A minibinder for a zinc ribbon domain-containing protein from a Candidatus Bathyarchaeota archaeon

The binder covered a surface of this zinc ribbon domain-containing protein where helices and neighbouring loops presented a band of hydrophobic side chains, bordered by polar and charged ones. All structures and binding outcomes here were computed predictions, and none was measured in an experiment.

Target sequence: MPMHCLRCGGQLNPDAKEPLCYYCKSEVAREMISNNPAWALRVALEALSDELNDLKTQIQTLKKDINILYETIKQKV

Starting binder, 68 residues: SSEPERVLARMSGSEGIQFYAMLRRIADSGDPDPFSDAQLASVSPAVREGYALARKRPREFIEAVLPN

Backbone model:
């Protein structure tokens, strides 16, 4: 079943990750900043926190990969 | 903290934007249940739970999230 935008009702692309089209998402974000700036700030901080956690996970994965490569190289020497 | 604040605290940034859009539509239409089952299936459990609570107490949630 194709998703439809929560705001405008328009059909979303098959690869859409959330039920808001690009235009409506930007309009809602602007409305949040204007109408509830305290909540808009909280939402932005939580989005930033989520991005930081994702980066931390990627860094941990890279550190493990680097260690495996290092151990592999060490065994050849 | 209030129930709307607790509900919002469980949401990611994207979930919060979706929830705001849903509350705005409830407030603008005056219909506490303007969404189809398919639309409700498209949001996360956290957003659906918040919506279910907001349907029961729309004024409380609208005042907390849409103060203007």
């Amino acid at each position: 079943m194709p998703m439809h935008c929560l705001r405008c009702g328009g059909q979303l692309n098959p690869d859409a990750k959330e039920p808001l089209c690009y235009y409506c998402k930007s309009e809602v974000a602007r409305e949040m900043i204007s109408n509830n700036p305290a909540w808009a700030l909280r939402v932005a901080l939580e989005a930033l926190s989520d991005e930081l956690n994702d980066l931390k996970t990627q860094i941990q994965t890279l550190k493990k990969d680097i260690n495996i490569l290092y151990e592999t190289i060490k065994q050849k020497v | 903290s209030s129930e709307p604040e607790r509900v919002l605290a469980r949401m990611s940034g994207s979930e919060g934007i979706q929830f705001y859009a849903m509350l705005r539509r409830i407030a603008d239409s005056g219909d506490p249940d303007p969404f189809s089952d398919a639309q409700l299936a498209s949001v996360s459990p956290a957003v659906r739970e918040g919506y279910a609570l907001a349907r029961k107490r729309p004024r409380e949630f609208i005042e907390a999230v849409l103060p203007n």

Each variant was made from the working design, meaning the best design up to that point, and was compared with it. All substitutions were in the binder.

Variant 1. The substitutions were S to A at position 14, A to L at position 21 and R to A at position 24. Binder S14, in a loop, had hydrogen-bonded to target E18. On helix 2, A21 had grazed target L20 and V28, and R24 had grazed target E31 and N35. Due to these substitutions, the predicted interaction was severely undermined. The binder could no longer be placed reliably. Leucine may have been too bulky, or the lost polar groups may have mattered, but the causes could not be separated.

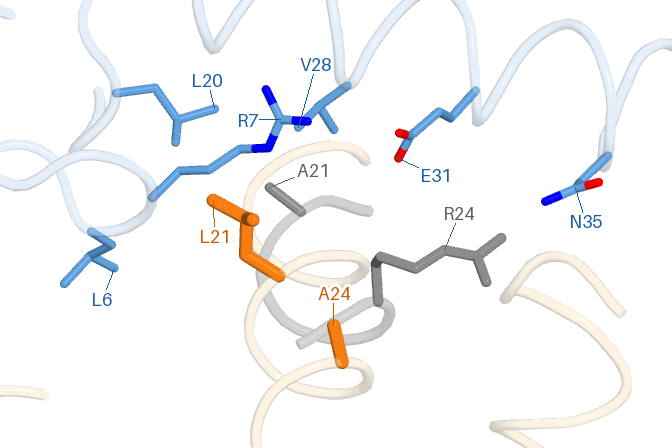
A to L at position 21 and R to A at position 24, with old side chains in gray, new ones in orange, and target L6, R7, L20, V28, E31 and N35 in blue. The close-ups each come from a single predicted structure, whose polar contacts are dashed; only those that persist from model to model count as bonds in the text.

Variant 2. This combined Y to R at position 20, L to S at position 66 and N to S at position 68. Binder Y20, on helix 2, had rested against target V28, E31, M32 and W39 and hydrogen-bonded to target N35. In the binder's tail, L66 had made no lasting contact, while N68 had bonded to the backbone of target N35. One would expect this variant to bind more weakly than the working design. No dependable arrangement emerged, plausibly because a flexible, charged side chain had replaced a ring on a largely hydrophobic patch, although the tail changes may have contributed.

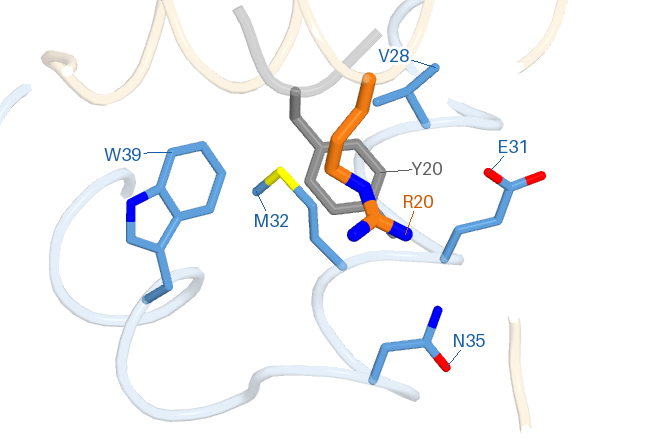
Y to R at position 20, with target V28, E31, M32, N35 and W39.

Variant 3. The single substitution was A to V at position 21, where alanine had only just reached target L20 and V28. Predicted affinity stayed about level, and the working design was retained. Valine sat against target L6, R7, L20 and V28, and binder Q39 reached target L6. However, binder Q18 let go of target L6 and E18, and binder S42 of target M3, so gains and losses may have cancelled.

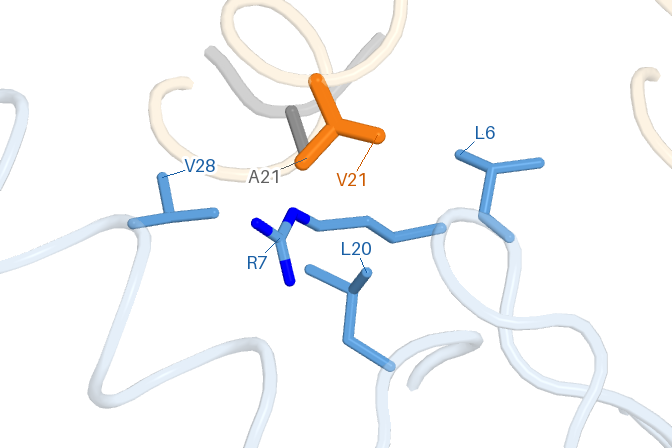
A to V at position 21, with target L6, R7, L20 and V28.

Variant 4. The changes were S to T at position 12, S to H at position 42 and V to I at position 43. The binder's loop residues S12 and V43 had respectively brushed target E46 and leaned on target L6, while S42, on helix 3, had met target M3 and P19. The modelled interaction was essentially undisturbed by these substitutions, and none was kept. Histidine lay against target M1 and M3 and bonded to the backbone of the former, while threonine and isoleucine behaved like their predecessors. Binder A38 and Q39 reached target H4, but binder Q18 lost its bond to target E18. Extra contact near the target's N terminus seemed to bring little net benefit.

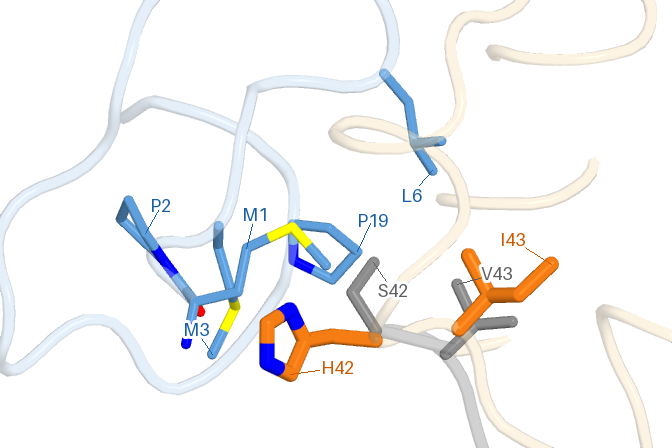
S to H at position 42 and V to I at position 43, with target M1, M3, L6 and P19.

Variant 5. The substitution was N to P at position 68, the terminal residue that had hydrogen-bonded to the backbone of target N35. One would expect this variant to bind about as tightly as the working design, which stayed in place. Proline made no persistent contact, and binder Y20 switched its hydrogen bond from target N35 to target E31. The terminal bond was probably worth little, as is common at a mobile chain end.

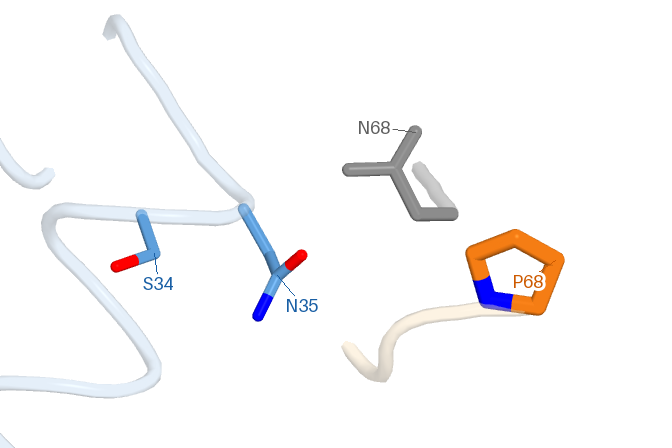
N to P at position 68, with target S34 and N35.

Variant 6. The substitution was L to V at position 8, on helix 1, where leucine had lain against target W39. Predicted affinity rose, and this became the working design. Valine kept that contact and its backbone hydrogen-bonded to target R42, while binder Q18 lost its bond to target E18. The shorter side chain may have let the helix settle more comfortably, but either residue could make a backbone bond, so the contacts did not fully explain the gain.

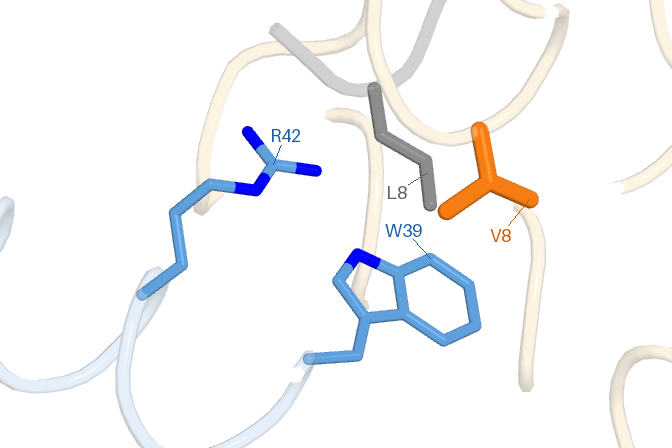
L to V at position 8, with target W39 and R42.

Variant 7. This combined F to I at position 19, A to V at position 21 and V to E at position 65. Binder F19 had skimmed target W39, and binder A21 had touched target V28. On helix 5, V65 had rested on target W39 and bonded through its backbone to target N36. Due to these changes, the predicted interaction was badly undermined. No reliable binding mode remained. Since valine at position 21 had been tolerated earlier, suspicion fell on the charge introduced beside the tryptophan and on the lost ring at position 19.

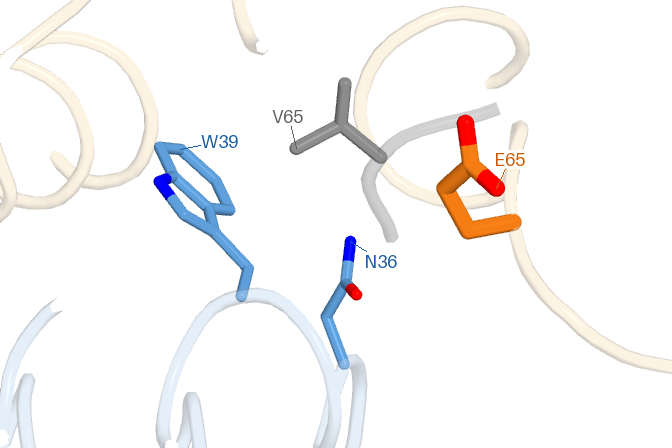
V to E at position 65, with the variant laid onto the earlier design's pose beside target N36 and W39.

Variant 8. The substitutions were I to Y at position 17, A to F at position 64 and L to F at position 66. Binder I17, on helix 2, had contacted target K25, V28 and V43. Binder A64, on helix 5, had scarcely reached target N36, and binder L66 had had no regular partner. One would expect this variant to bind far more tightly, and all three changes entered the working design. Tyrosine kept the old contacts and added target A29 and M32. Binder F64 took over from its neighbour V65, covering target W39 and making a backbone bond to target N36, while binder F66 met target N35. Binder F19 also closed onto the tryptophan. The larger rings probably buried more hydrophobic surface, though this variant alone could not apportion the credit.

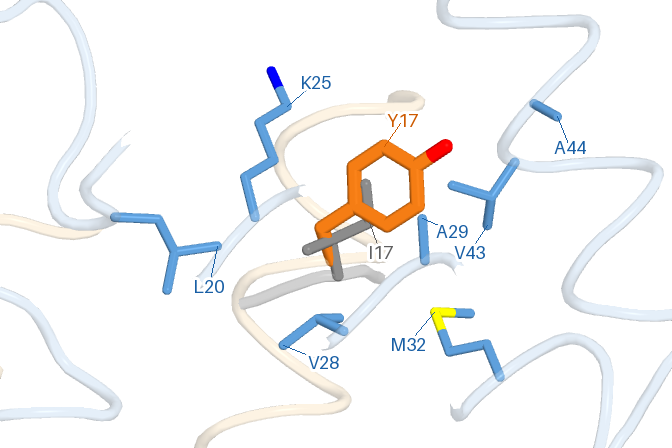
I to Y at position 17, with target K25, V28, A29, M32 and V43.

Variant 9. The changes were E to D at position 15, A to V at position 21 and V to I at position 47. Binder E15, on helix 2, and V47, on helix 4, had made no sustained contact, while A21 had lightly touched target L6, L20 and V28. Predicted affinity rose, and all three were carried forward. The new valine pressed against target L6 and R7, whereas binder D15 and I47 stayed out of the interface. The backbone of binder G13 bonded to target E46, and binder Q39 replaced M22 against target L6. Because the valine alone had been neutral earlier, the gain may have depended on its new surroundings or on indirect effects of the other two changes.

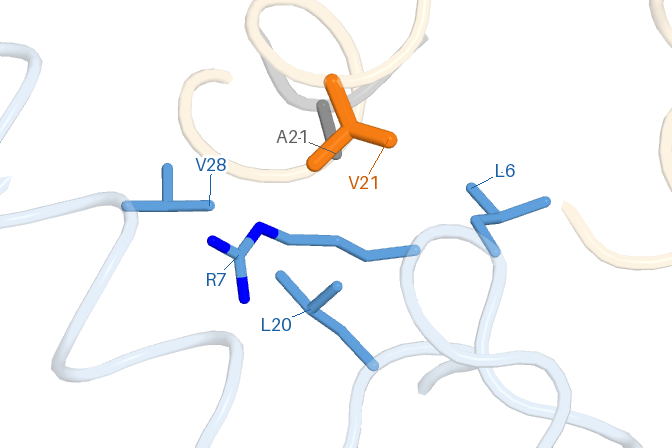
A to V at position 21, with target L6, R7, L20 and V28.

Variant 10. This combined V to L at position 8, G to A at position 13 and G to A at position 16. Binder V8 had touched target W39, and G13, in a binder loop, had made the backbone bond to target E46. On helix 2, G16 had lain just within reach of target M32, W39 and V43. Due to these substitutions, the modelled interaction was greatly undermined. Leucine still met the tryptophan, binder A13 touched target E46 and A47 without the hydrogen bond, and binder A16 met target W39 and V43. Binder F19 and F64 both came off the tryptophan, suggesting that added bulk had disturbed a close fit.

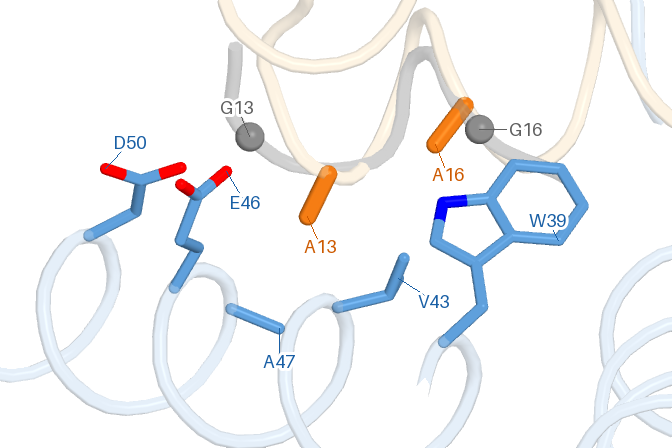
G to A at positions 13 and 16, with target W39, V43, E46, A47 and D50.

Variant 11. The lone substitution was Y to I at position 17, where tyrosine had spanned target K25, V28, A29, M32 and V43. One would expect this variant to bind far more weakly than the working design. Isoleucine reached only target V28 and V43, and new contacts from binder Q18 and V21 to target L20 did not compensate. This reversal isolated the tyrosine, whose long ring apparently covered the helical surface as isoleucine could not.

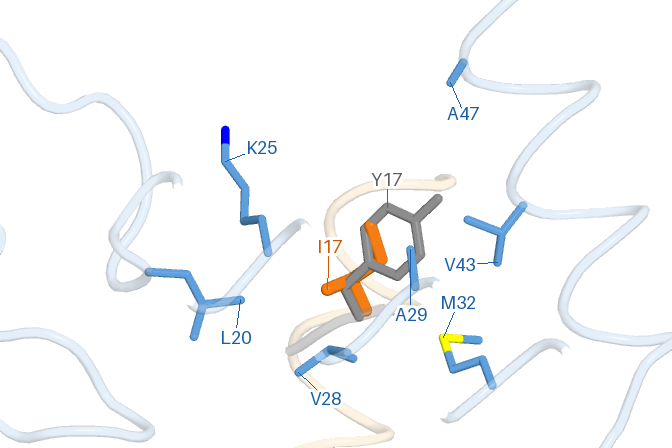
Y to I at position 17, with target K25, V28, A29, M32 and V43.

Variant 12. The substitutions were V to L at position 8, S to G at position 14 and V to A at position 21. The old residues had, respectively, touched target W39, hydrogen-bonded to target E18, and rested on target L6 and R7. Predicted affinity fell relative to the working design. Leucine kept the tryptophan contact and made a backbone bond to target R42, so that bond was not peculiar to valine. Glycine merely brushed target A47, alanine grazed target L20 and V28, and binder G13 lost its bond to target E46. A looser loop and thinner packing were plausible causes, as was undoing the valine at position 8.

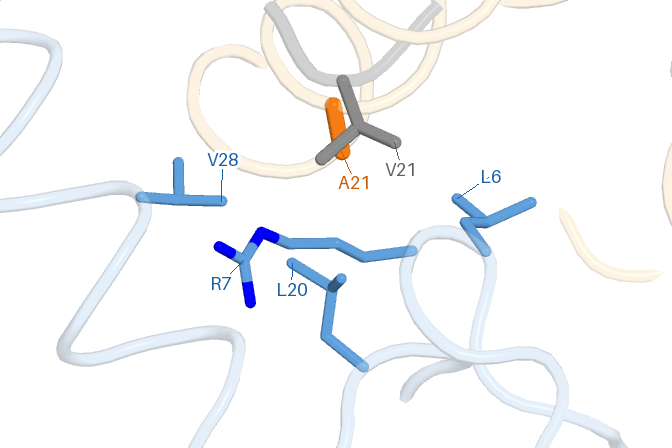
V to A at position 21, with target L6, R7, L20 and V28.

Variant 13. This combined Y to K at position 20, R to F at position 24 and F to V at position 35. Binder Y20 had covered target V28, E31, M32 and W39, with hydrogen bonds to target E31 and N35. Binder R24 had formed a salt bridge with target E31, and F35, in a binder loop, had touched target L6. Due to these changes, the predicted interaction was severely undermined. The binder found no well-defined position. As in variant 2, a charged replacement for the tyrosine was a likely culprit, but it was again not tested alone, and phenylalanine could not have kept the salt bridge.

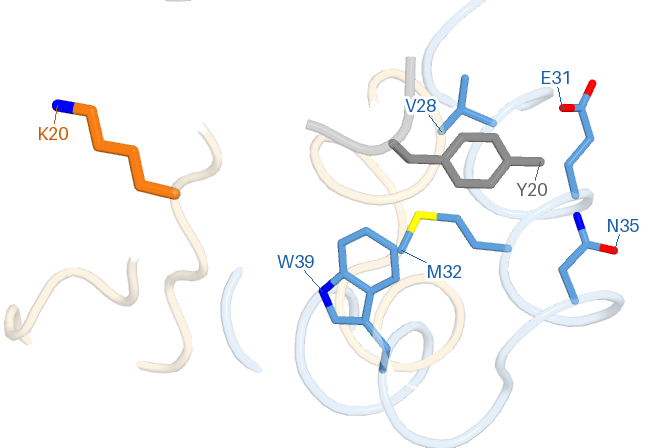
Y to K at position 20, with the variant laid onto the earlier design's pose beside target V28, E31, M32, N35 and W39.

Variant 14. The substitution was F to R at position 64, where phenylalanine had covered target W39 and made a backbone bond to target N36. One would expect this variant to bind much more weakly than the working design. Arginine found no stable partner, binder F19 and Y20 both left the tryptophan, and the tyrosine lost its bond to target N35. The phenylalanine therefore seemed to support a whole aromatic cluster, which a charged side chain could not hold together.

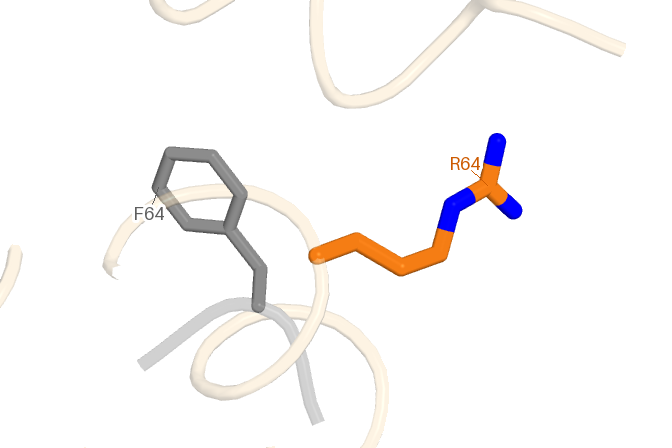
F to R at position 64, with the old binder laid onto the new pose and no target residue near enough to be drawn.

Variant 15. The substitution was G to D at position 13, where the glycine backbone had bonded to target E46. Predicted affinity fell relative to the working design. That bond disappeared, and aspartate sat close to target D50. Repulsion at this acidic edge probably contributed, although the loss of glycine's backbone freedom may also have mattered.

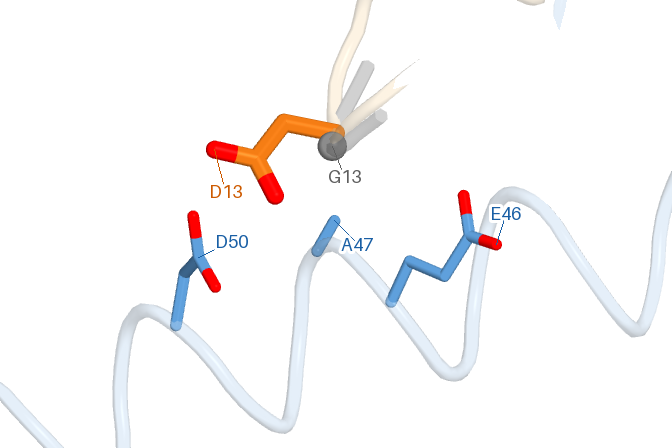
G to D at position 13, with target E46, A47 and D50.

Variant 16. The changes were Q to H at position 39, F to M at position 64 and V to I at position 65. Binder Q39, on helix 3, had touched target L6, binder F64 had engaged target N36 and W39, and binder V65 had skirted target N35, N36 and W39. Due to these substitutions, the predicted interaction was greatly undermined. The binder adopted a different pose, with histidine just reaching target N36, methionine on target K25 and isoleucine on target I33. Losing the ring at position 64 was a reasonable explanation, though not an isolated one.

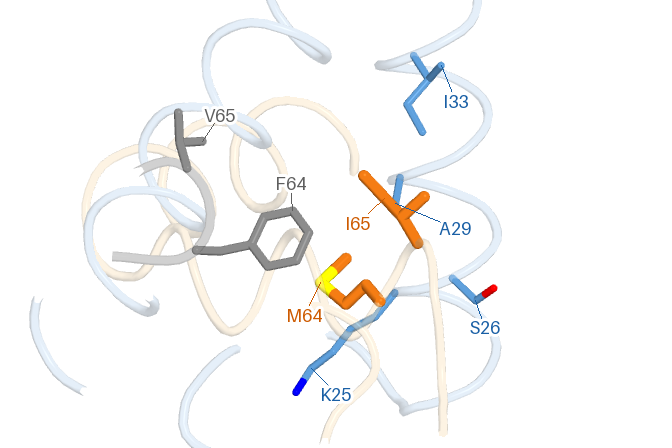
F to M at position 64 and V to I at position 65, with the old binder laid onto the new pose beside target K25, S26, A29 and I33.

The best design overall was variant 9, which had a confidently modelled interface and was predicted to bind far better than the start. It carried valine at positions 8 and 21, aspartate at 15, tyrosine at 17, isoleucine at 47, and phenylalanine at 64 and 66.

Final binder: SSEPERVVARMSGSDGYQFYVMLRRIADSGDPDPFSDAQLASVSPAIREGYALARKRPREFIEFVFPN

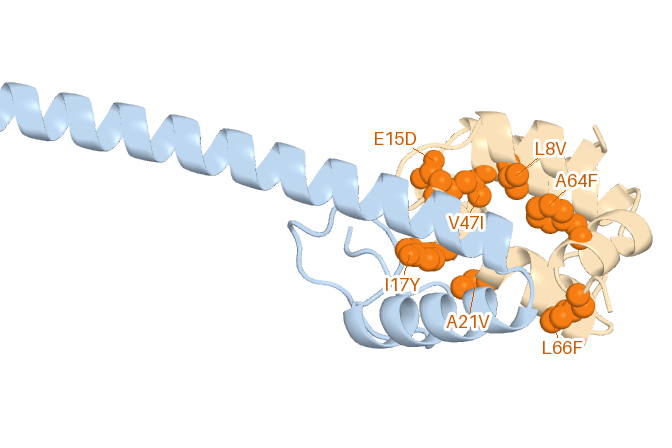
The whole final complex, with the target in pale blue, the binder in pale orange and the side chains that differ from the start as orange spheres.

The predictions favored aromatic coverage of the target's hydrophobic helical surface. The clearest cases were binder Y17, across target V28, A29, M32 and V43, and binder F64, on target W39. Binder F19 and Y20 joined the cluster around that tryptophan, though they were changed only alongside other residues, and at position 8 valine was preferred to leucine. Binder V21, F35 and Q39 covered target L6. Polar contacts lined the edges, with binder S14 and Q18 bonding to target E18, and binder Y20 and R24 to target E31. The predictions also favored keeping glycine at position 13 and, less certainly, at 16, while the changes tried at positions 12, 42, 43 and 68 made little difference. They argued against charged side chains around target W39, an acidic residue facing target E46 and D50, and giving up the rings at positions 17 and 64.